The starting design is a 65-residue minibinder with an N-terminal loop and two helices, set against ribosomal RNA large subunit methyltransferase H from Syntrophobacteraceae.

Target sequence: MKIRLLFVGKTNLPEVESGVARYVERIRRYAPITVRTVRAEKIGKKANEDLVRLKESERLLSAVEARSHLVVWDERGRLMTSEEFAAFLGDLEKRAVPETCMAVGGPLGFASTVRERANDLLSLSRMTFPHDLARLLVTEQIYRAFTILKGEPYHK

Starting design: SMNTSLETQRILRRVYRRIRRRRRRVRRRLRRTGSEEAAEEEAEADHYIEVDEALFPAFAEQNAQ

The predicted pose of the binder on its target:
Amino acid sequence: MKIRLLFVGKTNLPEVESGVARYVERIRRYAPITVRTVRAEKIGKKANEDLVRLKESERLLSAVEARSHLVVWDERGRLMTSEEFAAFLGDLEKRAVPETCMAVGGPLGFASTVRERANDLLSLSRMTFPHDLARLLVTEQIYRAFTILKGEPYHK
Amino acid sequence: SMNTSLETQRILRRVYRRIRRRRRRVRRRLRRTGSEEAAEEEAEADHYIEVDEALFPAFAEQNAQ
């Protein structure tokens, strides 16, 4: 099963960028993985947030192939333990899903069109996370899930 | 609480310290100017710090001076 991480906008936090890169390299030992960052819209003084959210969402969806399984990370999603998330990924592998996309939004989140396309809506926590924090945490949780599936000593 | 590695926590601690330094600068600018831009920057930094301290209370202990 191939994994694609989809982010909206670049981060100004080099520690997050390098941390994500290191976890991606570790995940690559278990599954093919790519990272794609779609362009964020500029948020000006008179920006319509709904229009910005819609444009960013459309760019993200254009990167999702019709046969891909789309997981959207959003505060409205289901909460899972690390073991439940590992079982979730294991089930996708068992079903021979060709690609799983993991989408993390920008500061304004996603339009309803992304949530409607999503096959699964997952959450890290009930609180709203800053988007840079979310992308690092999601990437680690994917790595942790693979270590659980393979019985490796990482998850406590 | 969220299950994160020590490696991730060290990364987040470095970011947390940098965001706190930025917030101090923003607060000085806000006091000097009263600008809406500085107020928005402060709120953004406050939110990041609040989330980090909720997830990792030890981060706050290192800044008790």
């Amino acid at each position: 099963m191939k994994i694609r991480l989809l982010f909206v906008g670049k981060t100004n936090l080099p520690e997050v960028e390098s941390g994500v890169a290191r976890y991606v390299e570790r995940i690559r030992r278990y599954a093919p993985i790519t990272v794609r960052t779609v362009r964020a819209e500029k948020i000006g003084k008179k920006a319509n947030e709904d229009l910005v959210r819609l444009k960013e969402s459309e760019r993200l969806l254009s990167a999702v192939e019709a046969r891909s399984h789309l997981v959207v990370w959003d505060e409205r999603g289901r909460l899972m333990t690390s073991e439940e998330f590992a079982a979730f990924l294991g089930d996708l592998e068992k079903r021979a899903v060709p690609e799983t996309c993991m989408a993390v939004g920008g500061p304004l989140g996603f339009a309803s069109t992304v949530r409607e396309r999503a096959n699964d809506l997952l959450s890290l926590s009930r609180m709203t996370f800053p988007h840079d924090l979310a992308r690092l945490l999601v990437t680690e949780q994917i790595y942790r899930a693979f270590t659980i599936l393979k019985g490796e000593p990482y998850h406590k | 609480s969220m299950n994160t590695s020590l490696e991730t926590q060290r990364i987040l601690r470095r970011v947390y310290r940098r965001i706190r330094r930025r917030r101090r600068r923003v607060r000085r600018r806000l006091r000097r100017t009263g600008s809406e831009e500085a107020a928005e920057e402060e709120a953004e930094a406050d939110h990041y710090i609040e989330v980090d301290e909720a997830l990792f209370p030890a981060f706050a202990e290192q800044n008790a001076q």

The binder's loop lies along target L137, E140, Q141 and R144. Its first helix runs past target L136, Y23 and E15, and its second covers target M127 to P130. All structures and binding outcomes here are computational estimates, and none has been measured.

Each step makes substitutions in the parent sequence, the best binder so far, and is compared with it. Residues are the binder's unless marked as the target's.

## Step 1

Problem: N3 hydrogen-bonds to target H155 and, through its backbone, to target Q141 and R144. V15 rests on target L13 and E15, while D46 has no lasting contact. What do N3->L, V15->A and D46->N do together?

Solution: They are predicted to diminish binding, so the parent stays. L3 loses its hold, A15 only grazes the target, and N46 remains free. Neighboring M2 and S5 also lose contacts, suggesting a loosened loop.

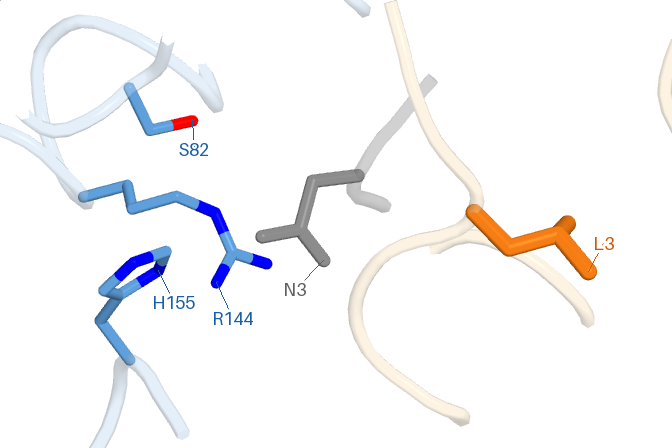
N3->L beside target S82, R144 and H155, with the old side chain gray, the new one orange and target residues blue. The close-ups each come from a single predicted structure, whose polar contacts are dashed; the text goes by what most predictions agree on, which may be fewer bonds.

## Step 2

Problem: V15 lies against target L13 and E15, D52 skims target L133, and E53 has no partner. How do V15->A, D52->F and E53->R fare?

Solution: A predicted gain makes this the parent sequence. F52 settles against target L133, while A15 makes only light contact and R53 none. Replacing a carboxylate beside leucine with a hydrophobic ring is a plausible cause, though it is not isolated.

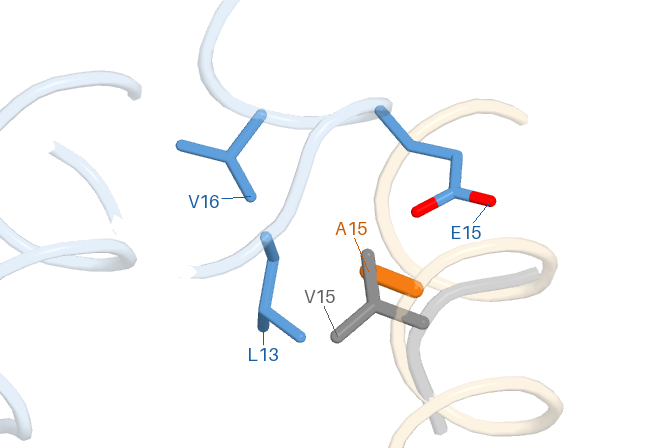
V15->A with target L13, E15 and V16.

## Step 3

Problem: R14 now touches target E15, A15 brushes target L13, E15 and V16, and E36 has no lasting contact. What follows from R14->Q, A15->L and E36->L?

Solution: The predicted loss is large, and the parent is kept. The binder can no longer be placed reliably, so there are no contacts to interpret. Leucine may crowd position 15, but that is conjecture.

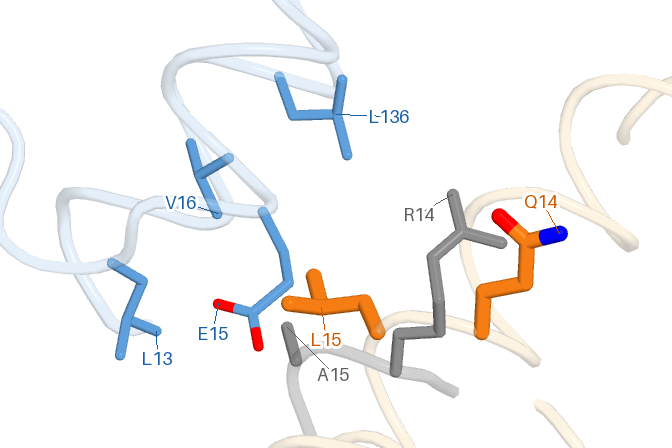
A15->L and R14->Q with target L13, E15, V16 and L136.

## Step 4

Problem: T4 grazes target L137, E140 and R144, I19 meets target L13, and E50 is unpaired. What is expected of T4->I, I19->V and E50->R?

Solution: The set is expected to enhance affinity and is carried forward. I4 nestles against target L137, V19 keeps the old contact, and R50 finds none. Isoleucine keeps threonine's branching but replaces its hydroxyl with hydrocarbon, which probably suits the leucine opposite.

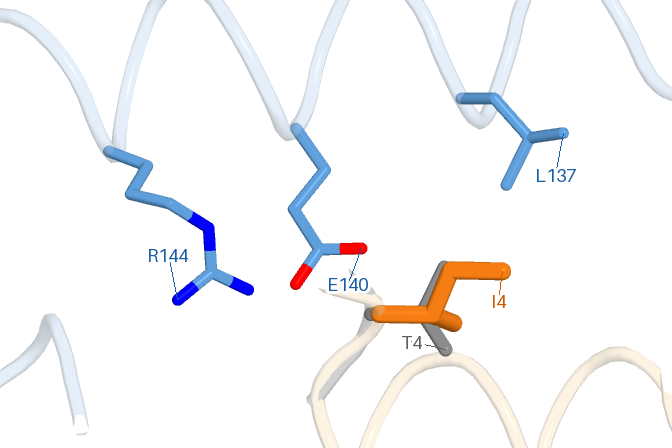
T4->I with target L137, E140 and R144.

## Step 5

Problem: N3 bonds to target Q141, R144 and H155, and P57 makes no lasting contact. How do N3->V and P57->A compare with the parent?

Solution: They come out ahead in the prediction, and both are adopted. V3 keeps the backbone bonds to target Q141 and R144, adds one to target S82, and leans on target R144 and H155. M2 moves from target L124, F129 and L137 to target W73, M80 and F85. Valine favors an extended backbone and may seat the loop better, though A57 could contribute without touching the target.

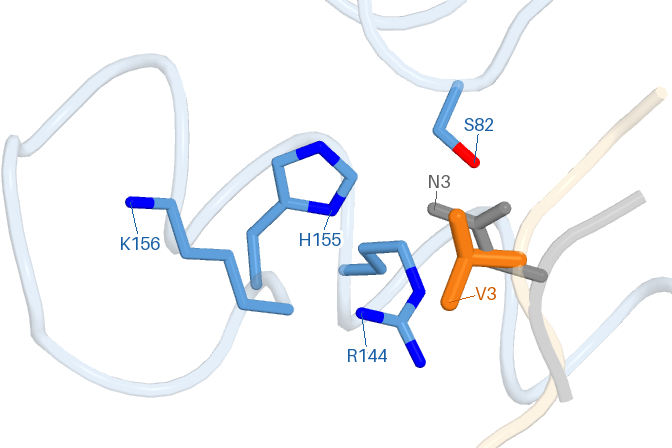
N3->V with target S82, R144, H155 and K156.

## Step 6

Problem: V3 makes backbone bonds to target S82, Q141 and R144, I4 touches target L137, and F52 touches target L133. What about V3->D, I4->W and F52->L?

Solution: The trio is predicted to be harmless but no improvement, so the parent stands. D3 retains the backbone bonds and forms a salt bridge with target K156, but sits near the like charge of target E83. W4 spreads over target L124, L137 and Q141, and L52 still reaches target L133. The main interactions survive, which may explain the tie.

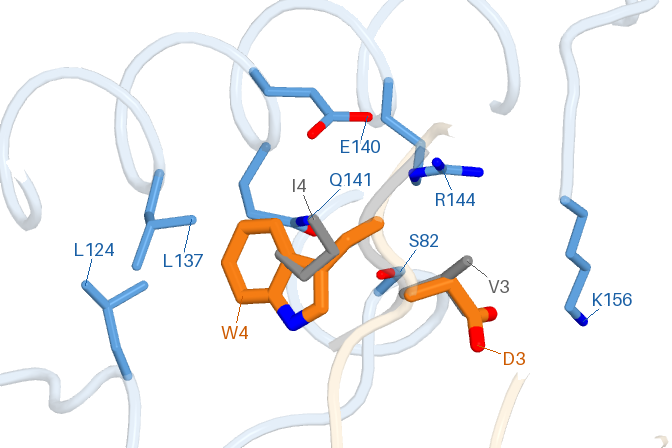
V3->D and I4->W with target S82, L124, L137, E140, Q141, R144 and K156.

## Step 7

Problem: I4 sits against target L137, and R10 has no steady partner. Do I4->V and R10->A matter?

Solution: Predicted binding is essentially unchanged, and neither is kept. V4 still meets target L137, and A10 stays clear. A smaller hydrophobic side chain seems sufficient at position 4.

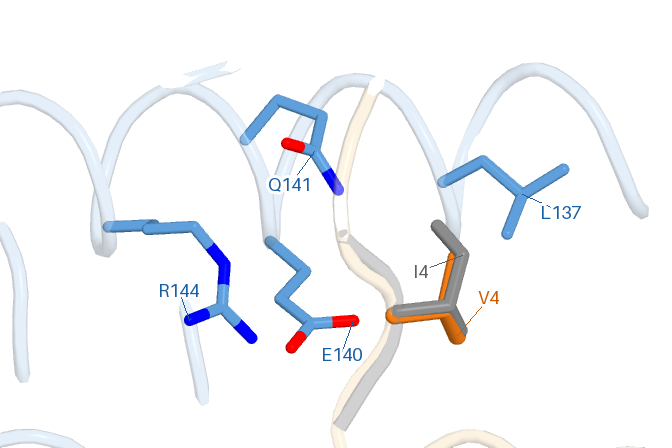
I4->V with target L137, E140, Q141 and R144.

## Step 8

Problem: M2 lies among target W73, M80, F85 and Q141. S5 hydrogen-bonds to target Y23, E140 and Y154. Y48 covers target L13, P130 and L133 and bonds to target D132. What do M2->A, S5->W and Y48->N bring?

Solution: They are predicted to be very harmful and are dropped. A2 loses contact, W5 merely skims target E140 and R144, and N48 hardly reaches target P130. V3 also loses backbone bonds. Tryptophan probably cannot fit serine's polar niche, but with several sites weakened the blame cannot be divided.

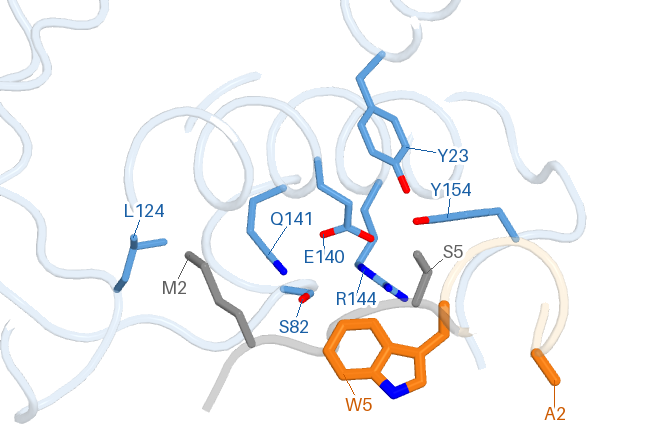
S5->W and M2->A with target Y23, S82, L124, E140, Q141, R144 and Y154.

## Step 9

Problem: M2 reaches target W73, M80 and F85, R18 forms a salt bridge with target E15, and Y48 spans target L13 to P130 and L133 across the surface. How do M2->L, R18->S and Y48->N perform?

Solution: They come out behind in the prediction, leaving the parent in place. L2 touches only target Q141, S18 offers target E15 just a hydrogen bond, and N48 retains only target P130. Shorter side chains apparently cover too little. Y48->N also appears in step 8, so the heavier loss there points to the accompanying substitutions.

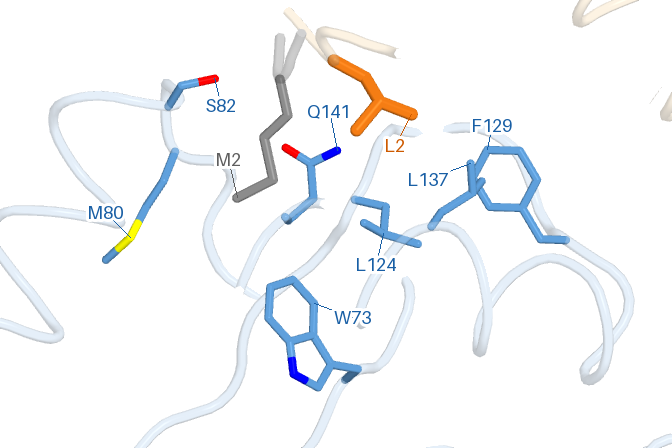
M2->L with target W73, M80, S82, L124, F129, L137 and Q141.

## Step 10

Problem: The binder's R22 brushes target L13, E40 touches target K45, and V51 rests on target M127, F129 and P130. What results from R22->K, E40->L and V51->I?

Solution: The prediction is a draw, so the parent continues. K22 and L40 have no lasting contact, and I51 keeps only target P130. The thinner contacts do not explain why the design holds level.

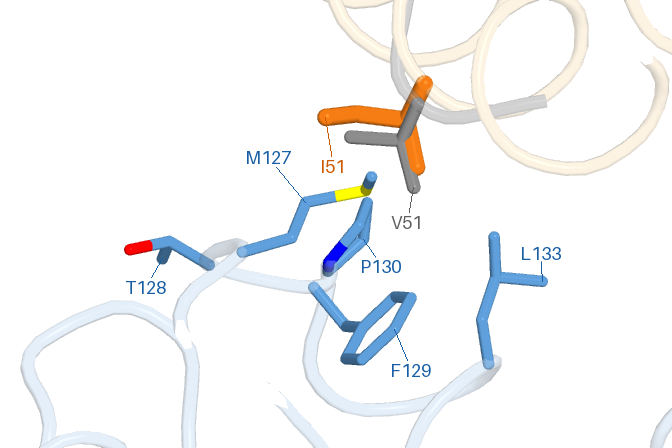
V51->I with target M127, T128, F129, P130 and L133.

## Step 11

Problem: M2 occupies the site by target W73 and F85, A15 grazes target L13, E15 and V16, and Y48 bonds to target D132. Where do M2->Q, A15->Y and Y48->S lead?

Solution: They are expected to reduce affinity sharply and are discarded. No dependable binding arrangement emerges. Lost hydrophobic contact at positions 2 and 48 could be responsible, as could bulk at 15, echoing step 3.

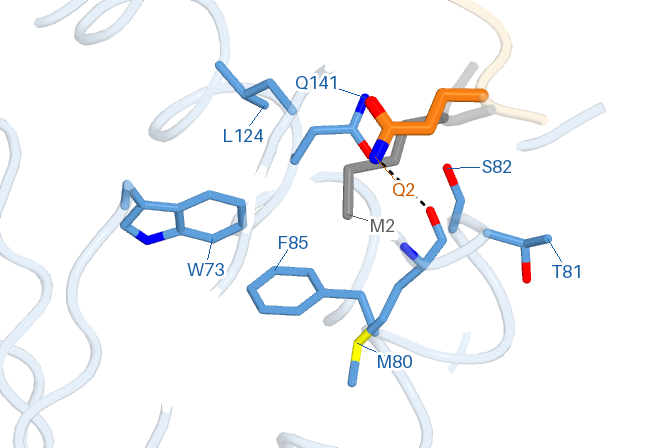
M2->Q with target W73, M80, T81, S82, F85, L124 and Q141.

## Step 12

Problem: T8 hydrogen-bonds to target Y23 and E140 and touches target L136. R14 sits near the like charge of target R22, and E40 meets target K45. What is the effect of T8->L, R14->Q and E40->H?

Solution: The result is a predicted loss, and the parent remains. L8 lies against target L136, L137 and E140 without the hydrogen bonds, Q14 touches target E15, and H40 is unpaired. M2 leaves target W73, M80 and F85. Losing threonine's hydroxyl may outweigh any relief of charge repulsion.

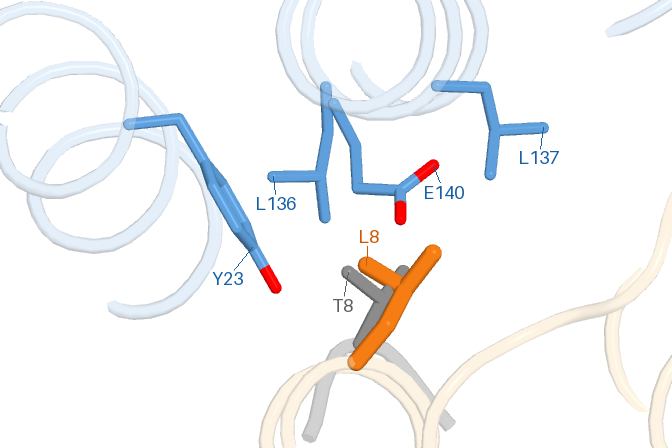
T8->L with target Y23, L136, L137 and E140.

## Step 13

Problem: V3 bonds through its backbone to target S82, Q141 and R144, while I4 and F52 meet target L137 and L133, respectively. How do the reversions V3->N, I4->T and F52->D fare?

Solution: Together they are predicted to be harmful and are not kept. N3 still hydrogen-bonds, but T4 makes only glancing contact, D52 makes none, and M2 leaves target W73, M80 and F85. This supports a role for these positions, as a group, in the earlier gains.

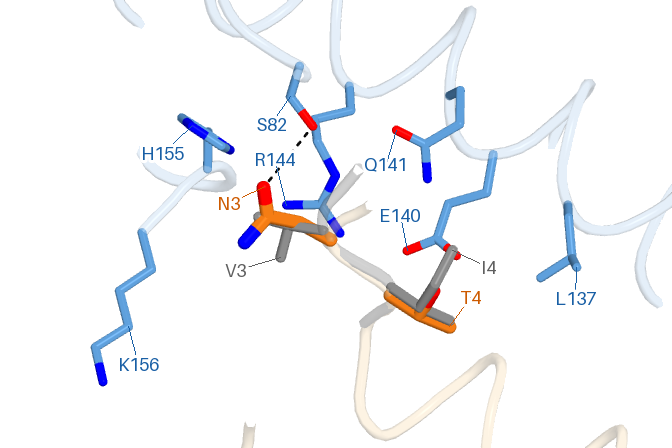
V3->N and I4->T with target S82, L137, E140, Q141, R144, H155 and K156.

## Step 14

Problem: I4 touches target L137, E7 forms salt bridges with target R22 and R26, and R14 lies near target R22. What happens with I4->M, E7->N and R14->W?

Solution: Predicted binding falls steeply, so the parent is retained. The binder shifts on the target, and V3 loses its backbone bonds. M4 has no lasting contact, N7 skims target R144 and Y154, and W14 meets target G19. Removing the acid that pairs with the arginines may help unseat the helix.

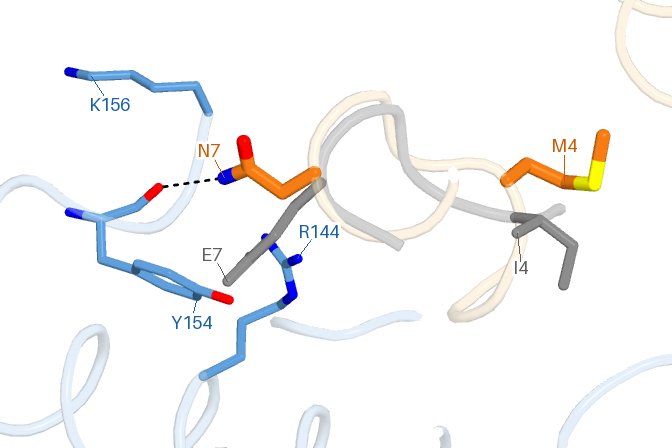
E7->N and I4->M with target R144, Y154 and K156, the old binder overlaid on the new placement.

## Step 15

Problem: V3 makes backbone bonds to target S82, Q141 and R144, A39 is unpartnered, and H47 touches target P130. What do V3->H, A39->E and H47->W achieve?

Solution: They are predicted to be neutral and are left out. H3 keeps the backbone bonds to target Q141 and R144, E39 stays free, and W47 extends over target T128, F129 and P130. That wider coverage brings no evident net benefit.

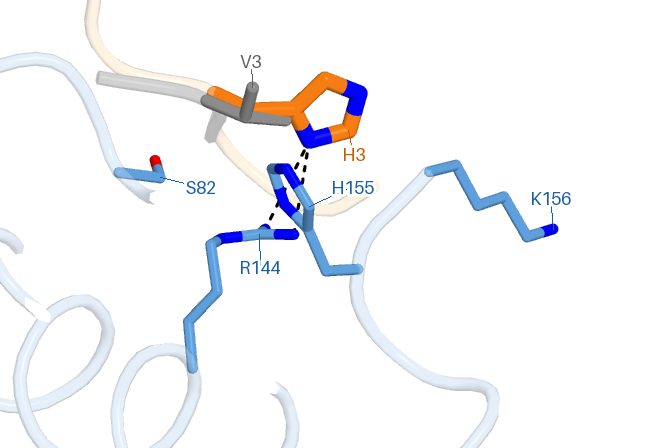
V3->H with target S82, R144, H155 and K156.

## Step 16

Problem: S5 bonds to target Y23, E140 and Y154, and Y48 contacts target L13, P130, D132 and L133. How do S5->H and Y48->Q turn out?

Solution: The pair comes out far behind in the prediction and is rejected. H5 only leans on target Y154, Q48 loses contact, and M2 and V3 partly let go. Polarity alone seems insufficient: serine's small size and tyrosine's ring probably matter, though their effects are not separated.

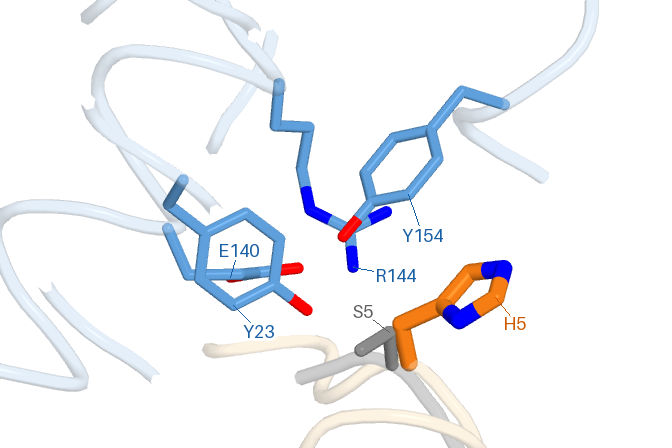
S5->H with target Y23, E140, R144 and Y154.

## What the predictions favor

The best design comes from step 5 and carries N3->V, T4->I, V15->A, I19->V, E50->R, D52->F, E53->R and P57->A. Its interface is modelled with confidence, and it is predicted to bind far better than the starting design.

Final design: SMVISLETQRILRRAYRRVRRRRRRVRRRLRRTGSEEAAEEEAEADHYIRVFRALFAAFAEQNAQ

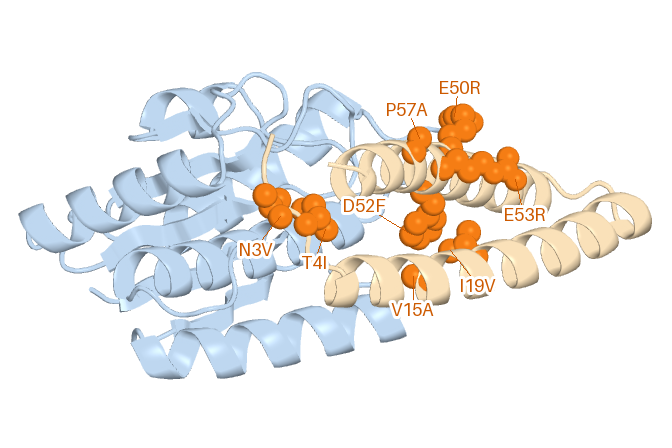
The final complex, with the target pale blue, the binder pale orange and side chains that differ from the start as orange spheres.

Because the substitutions come in groups, these preferences are inferences. In the loop, the predictions favor methionine at 2, reaching target W73, M80 and F85, and a residue at 3 that preserves backbone bonds to target Q141 and R144. Valine does so, as do aspartate and histidine. Position 4 suits isoleucine, valine or tryptophan against target L137.

Small hydroxyl side chains are favored at 5 and 8, bonding to target Y23 and E140, with glutamate at 7 facing target R22 and R26. On the second helix, the predictions favor tyrosine at 48, between target L13, P130 and D132, and phenylalanine or leucine at 52 against target L133.

The changes to avoid are those seen only in predicted losses: replacing M2 or Y48, enlarging S5, removing T8's hydroxyl or E7's charge, putting bulk at 15, and returning 4 and 52 to polar residues.